# Antibody Fv variants against a bacterial plasmid stabilization protein

Target, a bacterial plasmid stabilization protein: MRMIELLDAAEEDLARGAAFYASQSPGLGEYFLDALFSDIDSLLLYAGVHEEHHGFHRLLSRRFPFAIYYRADDEIIRVYAILDCRQAPGPLATRLSIPDE

Starting Fv, numbered sequentially along each chain: VH: EVQLVESGGGLVQPGGSLRLSCAASGFTFKYSNMNWVRQAPGKGLEWVGEIESALFDYTTHYAESVKGRFTISRDDSKNSLYLQMNSLKTEDTAVYYCARGSGWDPATIGFINQEYPWGQGTTVTVSS VL: DIVMTQTPLSLSVTPGQPASISCKSSQSLLDPYGRTYLNWVLQKPGQSPQRLIYEASKRESGVPDRFSGSGSGTDFTLKISRVEAEDVGVYYCMQYLSPTTFGQGTKLEIK

Folding the sequences together gives this model.
């Protein structure tokens, strides 16, 4: 049974998205989080099937214009970033540049 | 299993202060909003306040009856919720419960508004 | 704050008979995305409150199917198709769309 780990940067991505949508309409911040966590939870079943971008799998959110970037092995699924798809490629590429381990 | 354990209740004089604690286990505390609810003797349930998770920048909200006197805080590293009560009044006499609010768990499916254990409560008596 | 009004405040029922509790909110509890922010909670004598129904109509795990919730917007109903002795206690509706508020409670007793 694999575990999901939401890295600090990805948690901050969620918080920024939630704050943005909460400012747009009552209840929308909660709806955004529900949608994104449902997408993240789907990784328990589907991790590894998504296209790779910059060395990470990319899961596109079903309900919001966001992409979830993750890596997975046999034991753990790590979510590294949750980024707005409307952002310019440059900032996106910078966010996904991770040193070799 | 999900557990919430309140502590810190006792007898205090009007105008006094008291700090309640709630120890949480069995769920992802960090991504859960948390609530304090009280029940005066022979009365119904009354919401006291909430503190939202890190996902909503730990924003707090209070019932009008306690604003300016009570402060809710949390320590996610200790899975602990706190209620600092100042300037206590006799009408604050109640059993105080902590309760998990809305939350999300990345290791399970979807929105967690389930498994809603309230603690057993801690009794606060404000009397001269 | 959203005011929650329960009726009746007390209910005495013969075992095996149905029971119905009404809850009205001062504002709609439906968000634009289809979620309804209404729970039903039971406090049995000497116990902490426990949730029975969430999102107006969804039964909590382990809750018998004789309990059902219905309603939309501002008007909600909890029904017990056949009341049993273990159902005694105080039933509260509560909303969590805005700062949480509770109804006054409905005490269910066995005749």
């Amino acid at each position: 049974m694999r575990m999901i780990e939401l890295l600090d940067a990805a948690e901050e991505d969620l918080a920024r998205g939630a704050a943005f949508y909460a400012s747009q309409s009552p209840g929308l911040g909660e709806y955004f989080l529900d949608a994104l966590f449902s997408d993240i939870d789907s990784l328990l079943l589907y991790a590894g099937v998504h296209e790779e971008h910059h060395g990470f799998h990319r899961l596109l959110s079903r309900r919001f214009p966001f992409a979830i970037y993750y890596r997975a092995d046999d034991e753990i699924i790590r979510v590294y970033a949750i980024l707005d798809c409307r952002q310019a490629p440059g900032p996106l590429a910078t966010r996904l540049s991770i040193p070799d381990e | 299993e999900v557990q919430l354990v309140e502590s810190g209740g006792g007898l205090v004089q009007p105008g006094g202060s008291l700090r309640l604690s709630c120890a949480a286990s069995g769920f992802t505390f960090k991504y859960s909003n948390m609530n304090w609810v009280r029940q005066a003797p022979g009365k119904g349930l009354e919401w006291v306040g909430e503190i939202e998770s890190a996902l909503f920048d730990y924003t707090t909200h209070y019932a009008e009856s306690v604003k300016g006197r009570f402060t809710i805080s949390r320590d996610d590293s200790k899975n602990s919720l706190y209620l600092q009560m100042n300037s206590l009044k006799t009408e604050d006499t109640a059993v105080y419960y902590c309760a998990r609010g809305s939350g999300w768990d990345p290791a399970t499916i979807g929105f967690i508004n389930q498994e809603y254990p309230w603690g057993q409560g801690t009794t606060v008596t404000v009397s001269s | 704050d959203i005011v929650m009004t329960q009726t009746p405040l007390s209910l005495s029922v013969t075992p095996g008979q149905p029971a119905s509790i009404s809850c009205k909110s001062s504002q709609s509890l439906l968000d634009p995305y289809g979620r309804t922010y209404l729970n039903w909670v039971l406090q049995k004598p000497g116990q902490s409150p426990q949730r029975l129904i969430y999102e107006a109509s969804k039964r909590e795990s382990g809750v018998p199917d004789r309990f059902s919730g219905s309603g939309s917007g501002t008007d909600f109903t909890l029904k017990i198709s056949r009341v049993e002795a273990e159902d005694v206690g105080v039933y509260y509706c509560m909303q969590y769309l805005s700062p949480t508020t509770f109804g006054q409670g409905t005490k269910l007793e066995i005749k």

All structures and effects on binding described here are computed predictions, not laboratory measurements.

## Contacts from CDR-H3, CDR-H2 and CDR-L1

Swapping in heavy-chain G110->D is predicted to leave the Fv a far weaker binder than the starting design, which serves as the baseline. In CDR-H3, the G110 backbone hydrogen-bonds to target D41, whereas the mutant has no reliable placement on the target. Aspartate probably brings both crowding and a repelling negative charge to this spot.

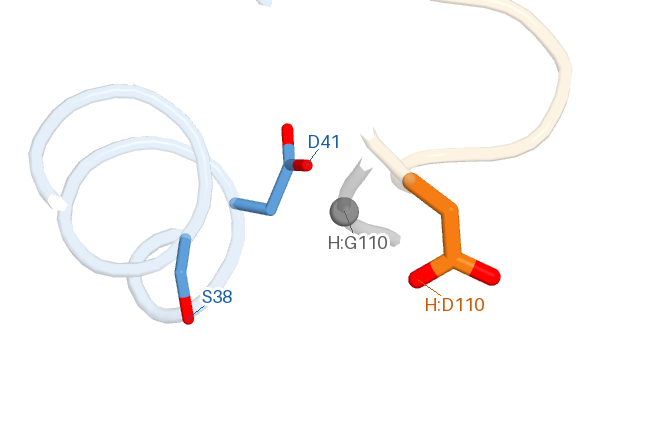
Heavy-chain G110->D is shown near target S38 and D41, with the old residue gray, the new one orange and the target's residues blue. Throughout, dashed lines are the polar contacts of just the one model drawn; the text follows the consensus of the predictions, so the two can differ.

The heavy-chain L55->R/light-chain Y33->E candidate is expected to bind far worse. In the baseline, L55 of CDR-H2 rests against target L14, L33 and F37, and Y33 of CDR-L1 lies on target L28 and Y31. The new complex is uncertain. Both mutations put charge against largely nonpolar surfaces, so either could be responsible.

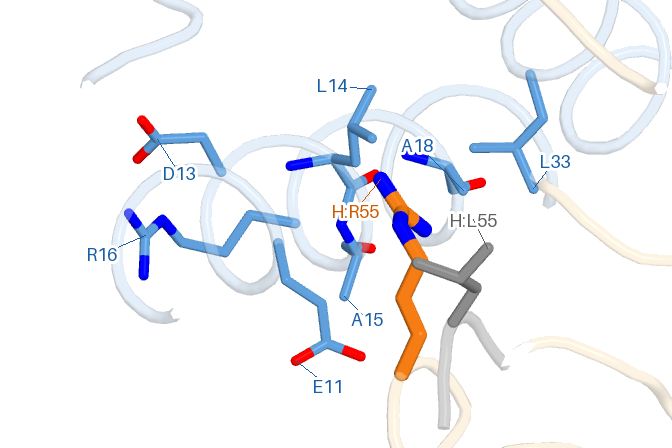
Heavy-chain L55->R is overlaid on the baseline pose near target E11, L14, A15 and L33.

For light-chain R35->W, the predicted effect is a looser hold on the target. This CDR-L1 arginine lies against target D34 and forms a salt bridge with it. The mutant's contacts cannot be assigned with confidence, but tryptophan has no positive charge, and its bulk seems a poor substitute.

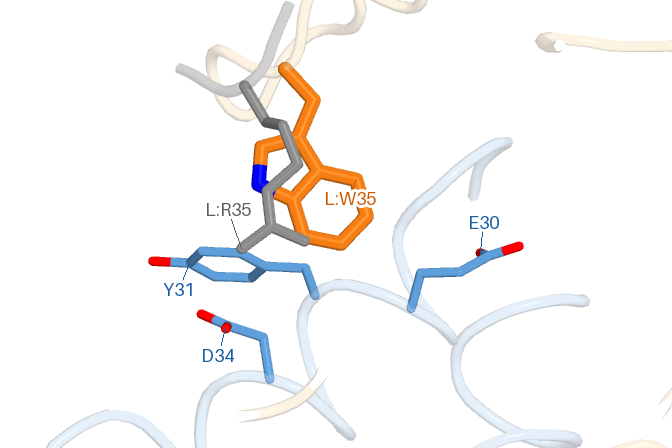
Light-chain R35->W is shown beside target E30, Y31 and D34.

Introducing heavy-chain L55->H/T108->R gives a far weaker predicted binder, with no dependable binding geometry. T108 in CDR-H3 only grazes target D41, while L55 covers the target's L14, L33 and F37 patch. Histidine may be too polar for that patch, although the large arginine could also interfere.

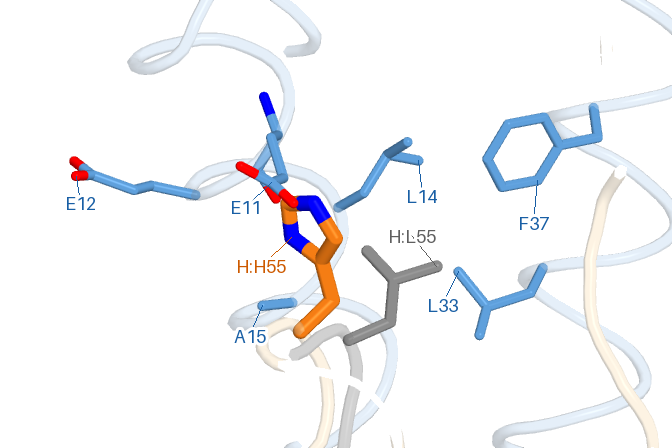
Heavy-chain L55->H is superimposed on the baseline pose beside target L14, L33 and F37.

The light-chain R35->Y/Y37->W candidate is modelled as binding worse. It replaces the arginine paired with target D34 and a CDR-L1 tyrosine that brushes target E30, and its position on the target is unresolved. Loss of the salt bridge would explain why both aromatic replacements of R35 fare poorly.

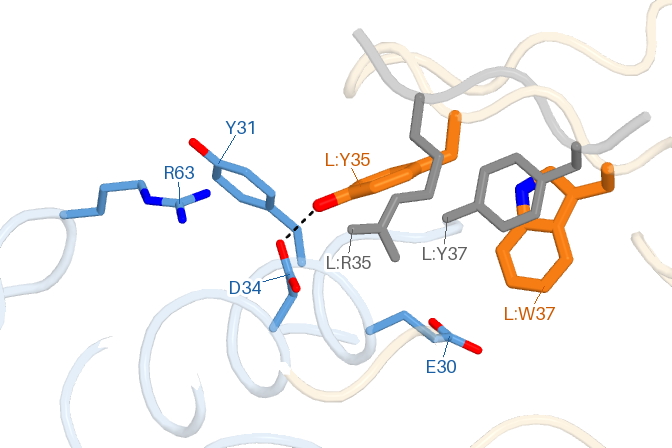
Light-chain R35->Y/Y37->W appears with target E30, Y31, D34 and R63.

## CDR-H1 and the other contact loops

With heavy-chain Y31->T/G110->N, the computed hold is far looser, and no trustworthy complex emerges. Heavy-chain Y31 in CDR-H1 ordinarily lies against target L6 and E11. Threonine may be too short to reach them, while asparagine may disturb the glycine backbone that bonds to target D41.

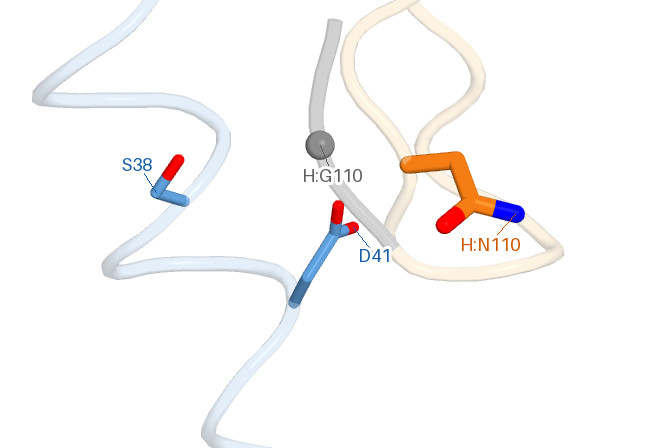
Heavy-chain G110->N is laid onto the baseline pose near target S38 and D41.

Substituting heavy-chain L55->K/I109->L is predicted to weaken binding greatly. The new contacts are uncertain, but I109 in CDR-H3 only skims target D41, and leucine is a conservative replacement. Lysine is the likelier cause because, like arginine and histidine, it brings a polar group to target L14, L33 and F37.

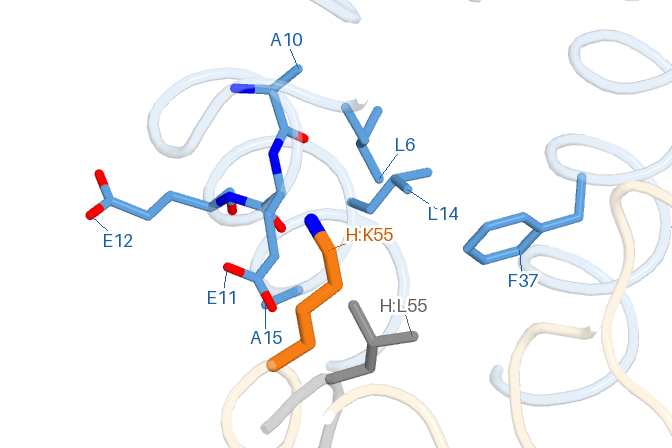
Heavy-chain L55->K is overlaid on the baseline pose near target E11, L14 and F37.

The heavy-chain I109->H/light-chain Y33->K candidate is expected to bind worse, so the starting design remains the baseline. The isoleucine has only a marginal contact with target D41, whereas the tyrosine covers target L28 and Y31. Losing that ring is a plausible cost, though the mutations are not separated and the complex cannot be modelled reliably.

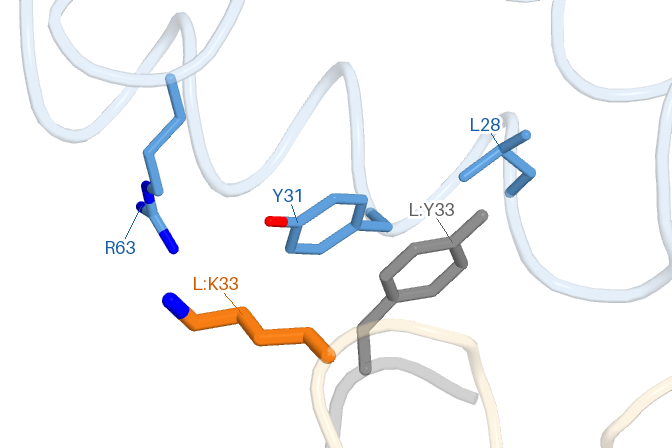
Light-chain Y33->K is shown with target L28, Y31 and R63.

## The surface around target F37 and D41

For heavy-chain L55->F/W104->Y, the predicted hold is about the same, and neither mutation is kept. F55 retains the leucine's contacts and adds target A15. In CDR-H3, W104 rests on target F37, while Y104 also reaches target L33 and D34 and hydrogen-bonds to the latter. The Fv shifts on the target, and the added contacts do not explain the unchanged outcome.

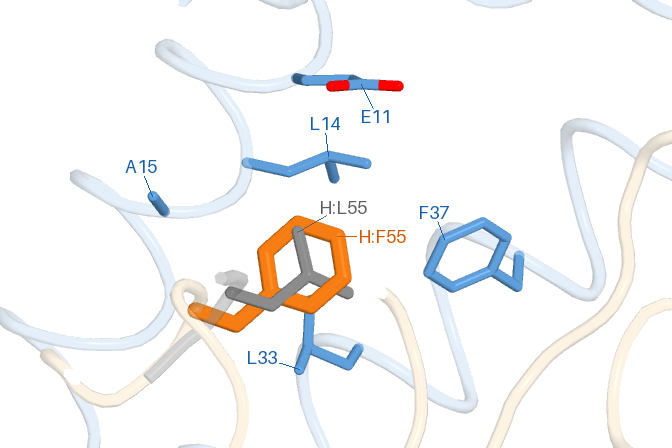
Heavy-chain L55->F is shown among target E11, L14, A15, L33 and F37.

Swapping in heavy-chain L55->F/A107->G yields a far stronger predicted binder, which becomes the baseline. F55 extends the leucine's footprint to target E11 and A15. In CDR-H3, A107 has no stable contact, but the G107 backbone hydrogen-bonds to target D41, and heavy-chain W104 gains packing against target L6 and I40. The ring plausibly fills the nonpolar patch while glycine lets the loop settle closer, although neither mutation is tested alone.

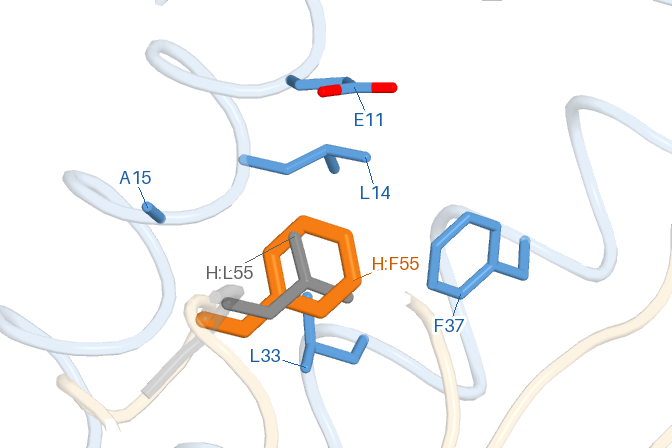
Heavy-chain L55->F in this candidate is drawn with target E11, L14, A15, L33 and F37.

The heavy-chain Y31->L/F111->M candidate is predicted to bind worse than this baseline and is dropped. Heavy-chain Y31 lies against target L6 and E11 and hydrogen-bonds to E11, whereas leucine hardly reaches either. In CDR-H3, M111 keeps the phenylalanine's contact with target D34, adds a backbone hydrogen bond to it, and meets target L33 and F37. These gains apparently fail to offset the lost tyrosine.

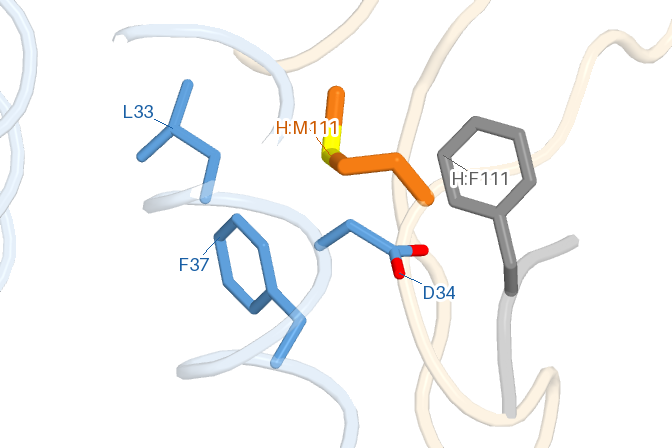
Heavy-chain F111->M is shown near target L33, D34 and F37, with the baseline laid onto the new pose.

With heavy-chain W104->V/T108->N, the modelled hold is looser, and the baseline stands. W104 spans target L6, F37, I40 and D41 and hydrogen-bonds to D41, while valine meets only target L33 and F37. N108, like threonine, merely grazes target D41. Heavy-chain Y31 and P106 gain contact with target F37, but probably too little to replace the aromatic ring.

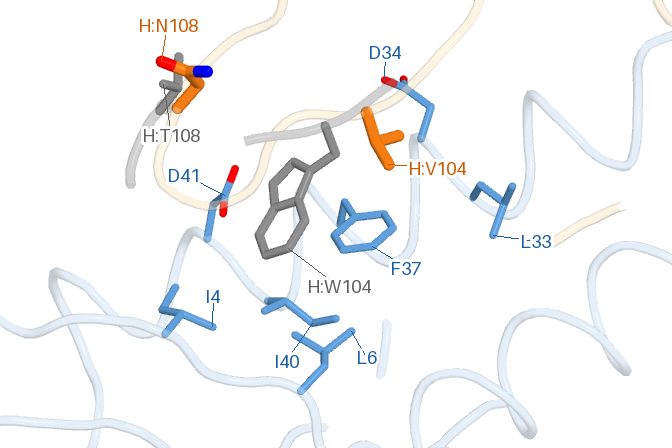
Heavy-chain W104->V/T108->N appears with target L6, L33, F37, I40 and D41.

## Around the target's acidic residues

Introducing heavy-chain A54->K is predicted to strengthen binding, and the mutation joins the baseline. The CDR-H2 alanine makes no lasting contact, whereas lysine lies along target E11 and forms a salt bridge with it. As the only mutation, it accounts for the gain, most likely through this charge pairing.

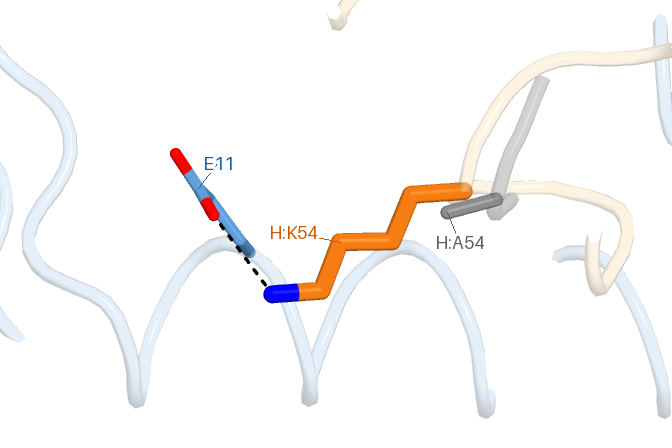
Heavy-chain A54->K is shown beside target E11.

The heavy-chain S102->R/W104->F candidate is expected to bind better, and both mutations are carried forward. In CDR-H3, S102 has no consistent partner, while R102 lies against target E30 and forms a salt bridge with target D34. F104 keeps target F37 but trades L6, I40 and D41 for L33 and D34. Heavy-chain Y31 and P106 gain contact with target F37, and P106 also with target L6. The benefit may come from the charge pair, the repacking or both.

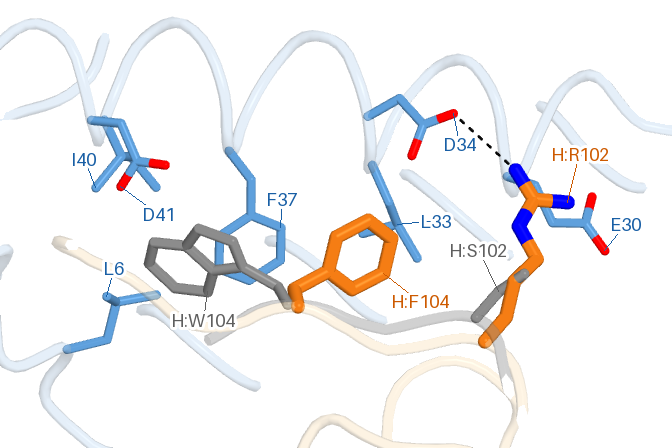
Heavy-chain S102->R/W104->F is drawn with target L6, E30, L33, D34, F37 and D41.

For heavy-chain T108->M, the computed hold is neither appreciably tighter nor looser, so threonine stays. It only brushes target D41, and methionine finds no steady partner, suggesting that this side chain contributes little to the interface.

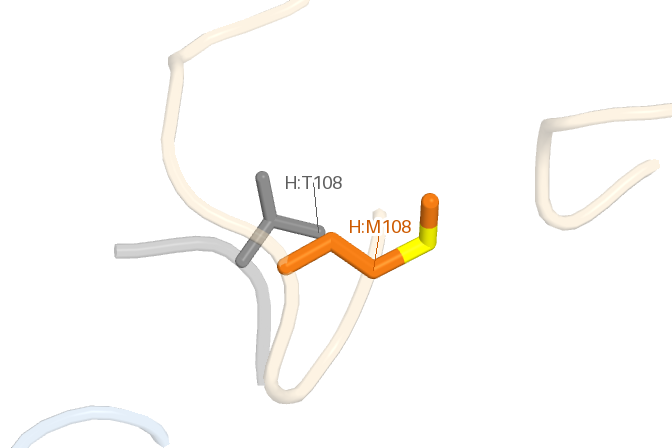
Heavy-chain T108->M is shown with no target residue close enough to draw.

Swapping in heavy-chain Y31->V leaves a far weaker predicted binder, and the baseline is retained. The tyrosine hydrogen-bonds to target E11 and rests against target E11 and F37, while the mutant cannot be placed reliably. Valine lacks both the reach and the hydroxyl, which probably explains the loss and agrees with the candidates carrying threonine or leucine here.

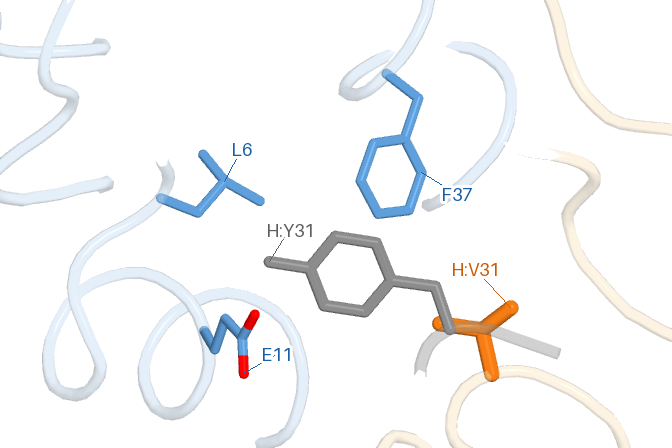
Heavy-chain Y31->V is shown with target L6, E11 and F37.

## The whole interface

The best design carries heavy-chain A54->K/L55->F/S102->R/W104->F/A107->G. It is predicted to bind far better than the starting design, with a confidently modelled interface.

Its sequence is: VH: EVQLVESGGGLVQPGGSLRLSCAASGFTFKYSNMNWVRQAPGKGLEWVGEIESKFFDYTTHYAESVKGRFTISRDDSKNSLYLQMNSLKTEDTAVYYCARGRGFDPGTIGFINQEYPWGQGTTVTVSS VL: DIVMTQTPLSLSVTPGQPASISCKSSQSLLDPYGRTYLNWVLQKPGQSPQRLIYEASKRESGVPDRFSGSGSGTDFTLKISRVEAEDVGVYYCMQYLSPTTFGQGTKLEIK

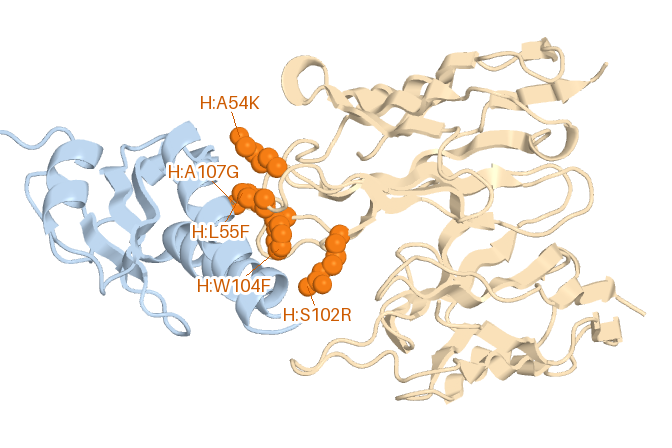
The final complex shows the target in pale blue and the Fv in pale orange, with side chains that differ from the start as orange spheres.

The predictions favor an aromatic core against the target's helices. Heavy-chain F55 covers target L14, A15, L33 and F37, heavy-chain F56 meets target A18, G29, E30 and L33, and heavy-chain F104 lies on target L33, D34 and F37. Tyrosine is favored at heavy-chain 31, against target E11 and F37, and appears to suit light-chain 33, against target G27, L28 and Y31. Heavy-chain P106 and I109 extend the nonpolar contact toward target I4, L6 and L44.

Around this core, they favor partners for the target's acidic residues: heavy-chain K30 and K54 for E11, heavy-chain R102 for D34, and the backbone of heavy-chain G107 for D41. Heavy-chain E52 remains near the like-charged target E30, with an untested effect. Light-chain R35 is preferred over aromatics in the starting design, although it is not among the main final contacts.

The predictions disfavor shorter aliphatic side chains at heavy-chain 31 and aspartate in place of heavy-chain G110. On the less direct evidence of paired mutations, they also disfavor polar or charged residues at heavy-chain 55, charge at light-chain 33 and loss of the ring at heavy-chain 104. Positive charge appears useful where it reaches a target carboxylate and leaves the nonpolar packing intact.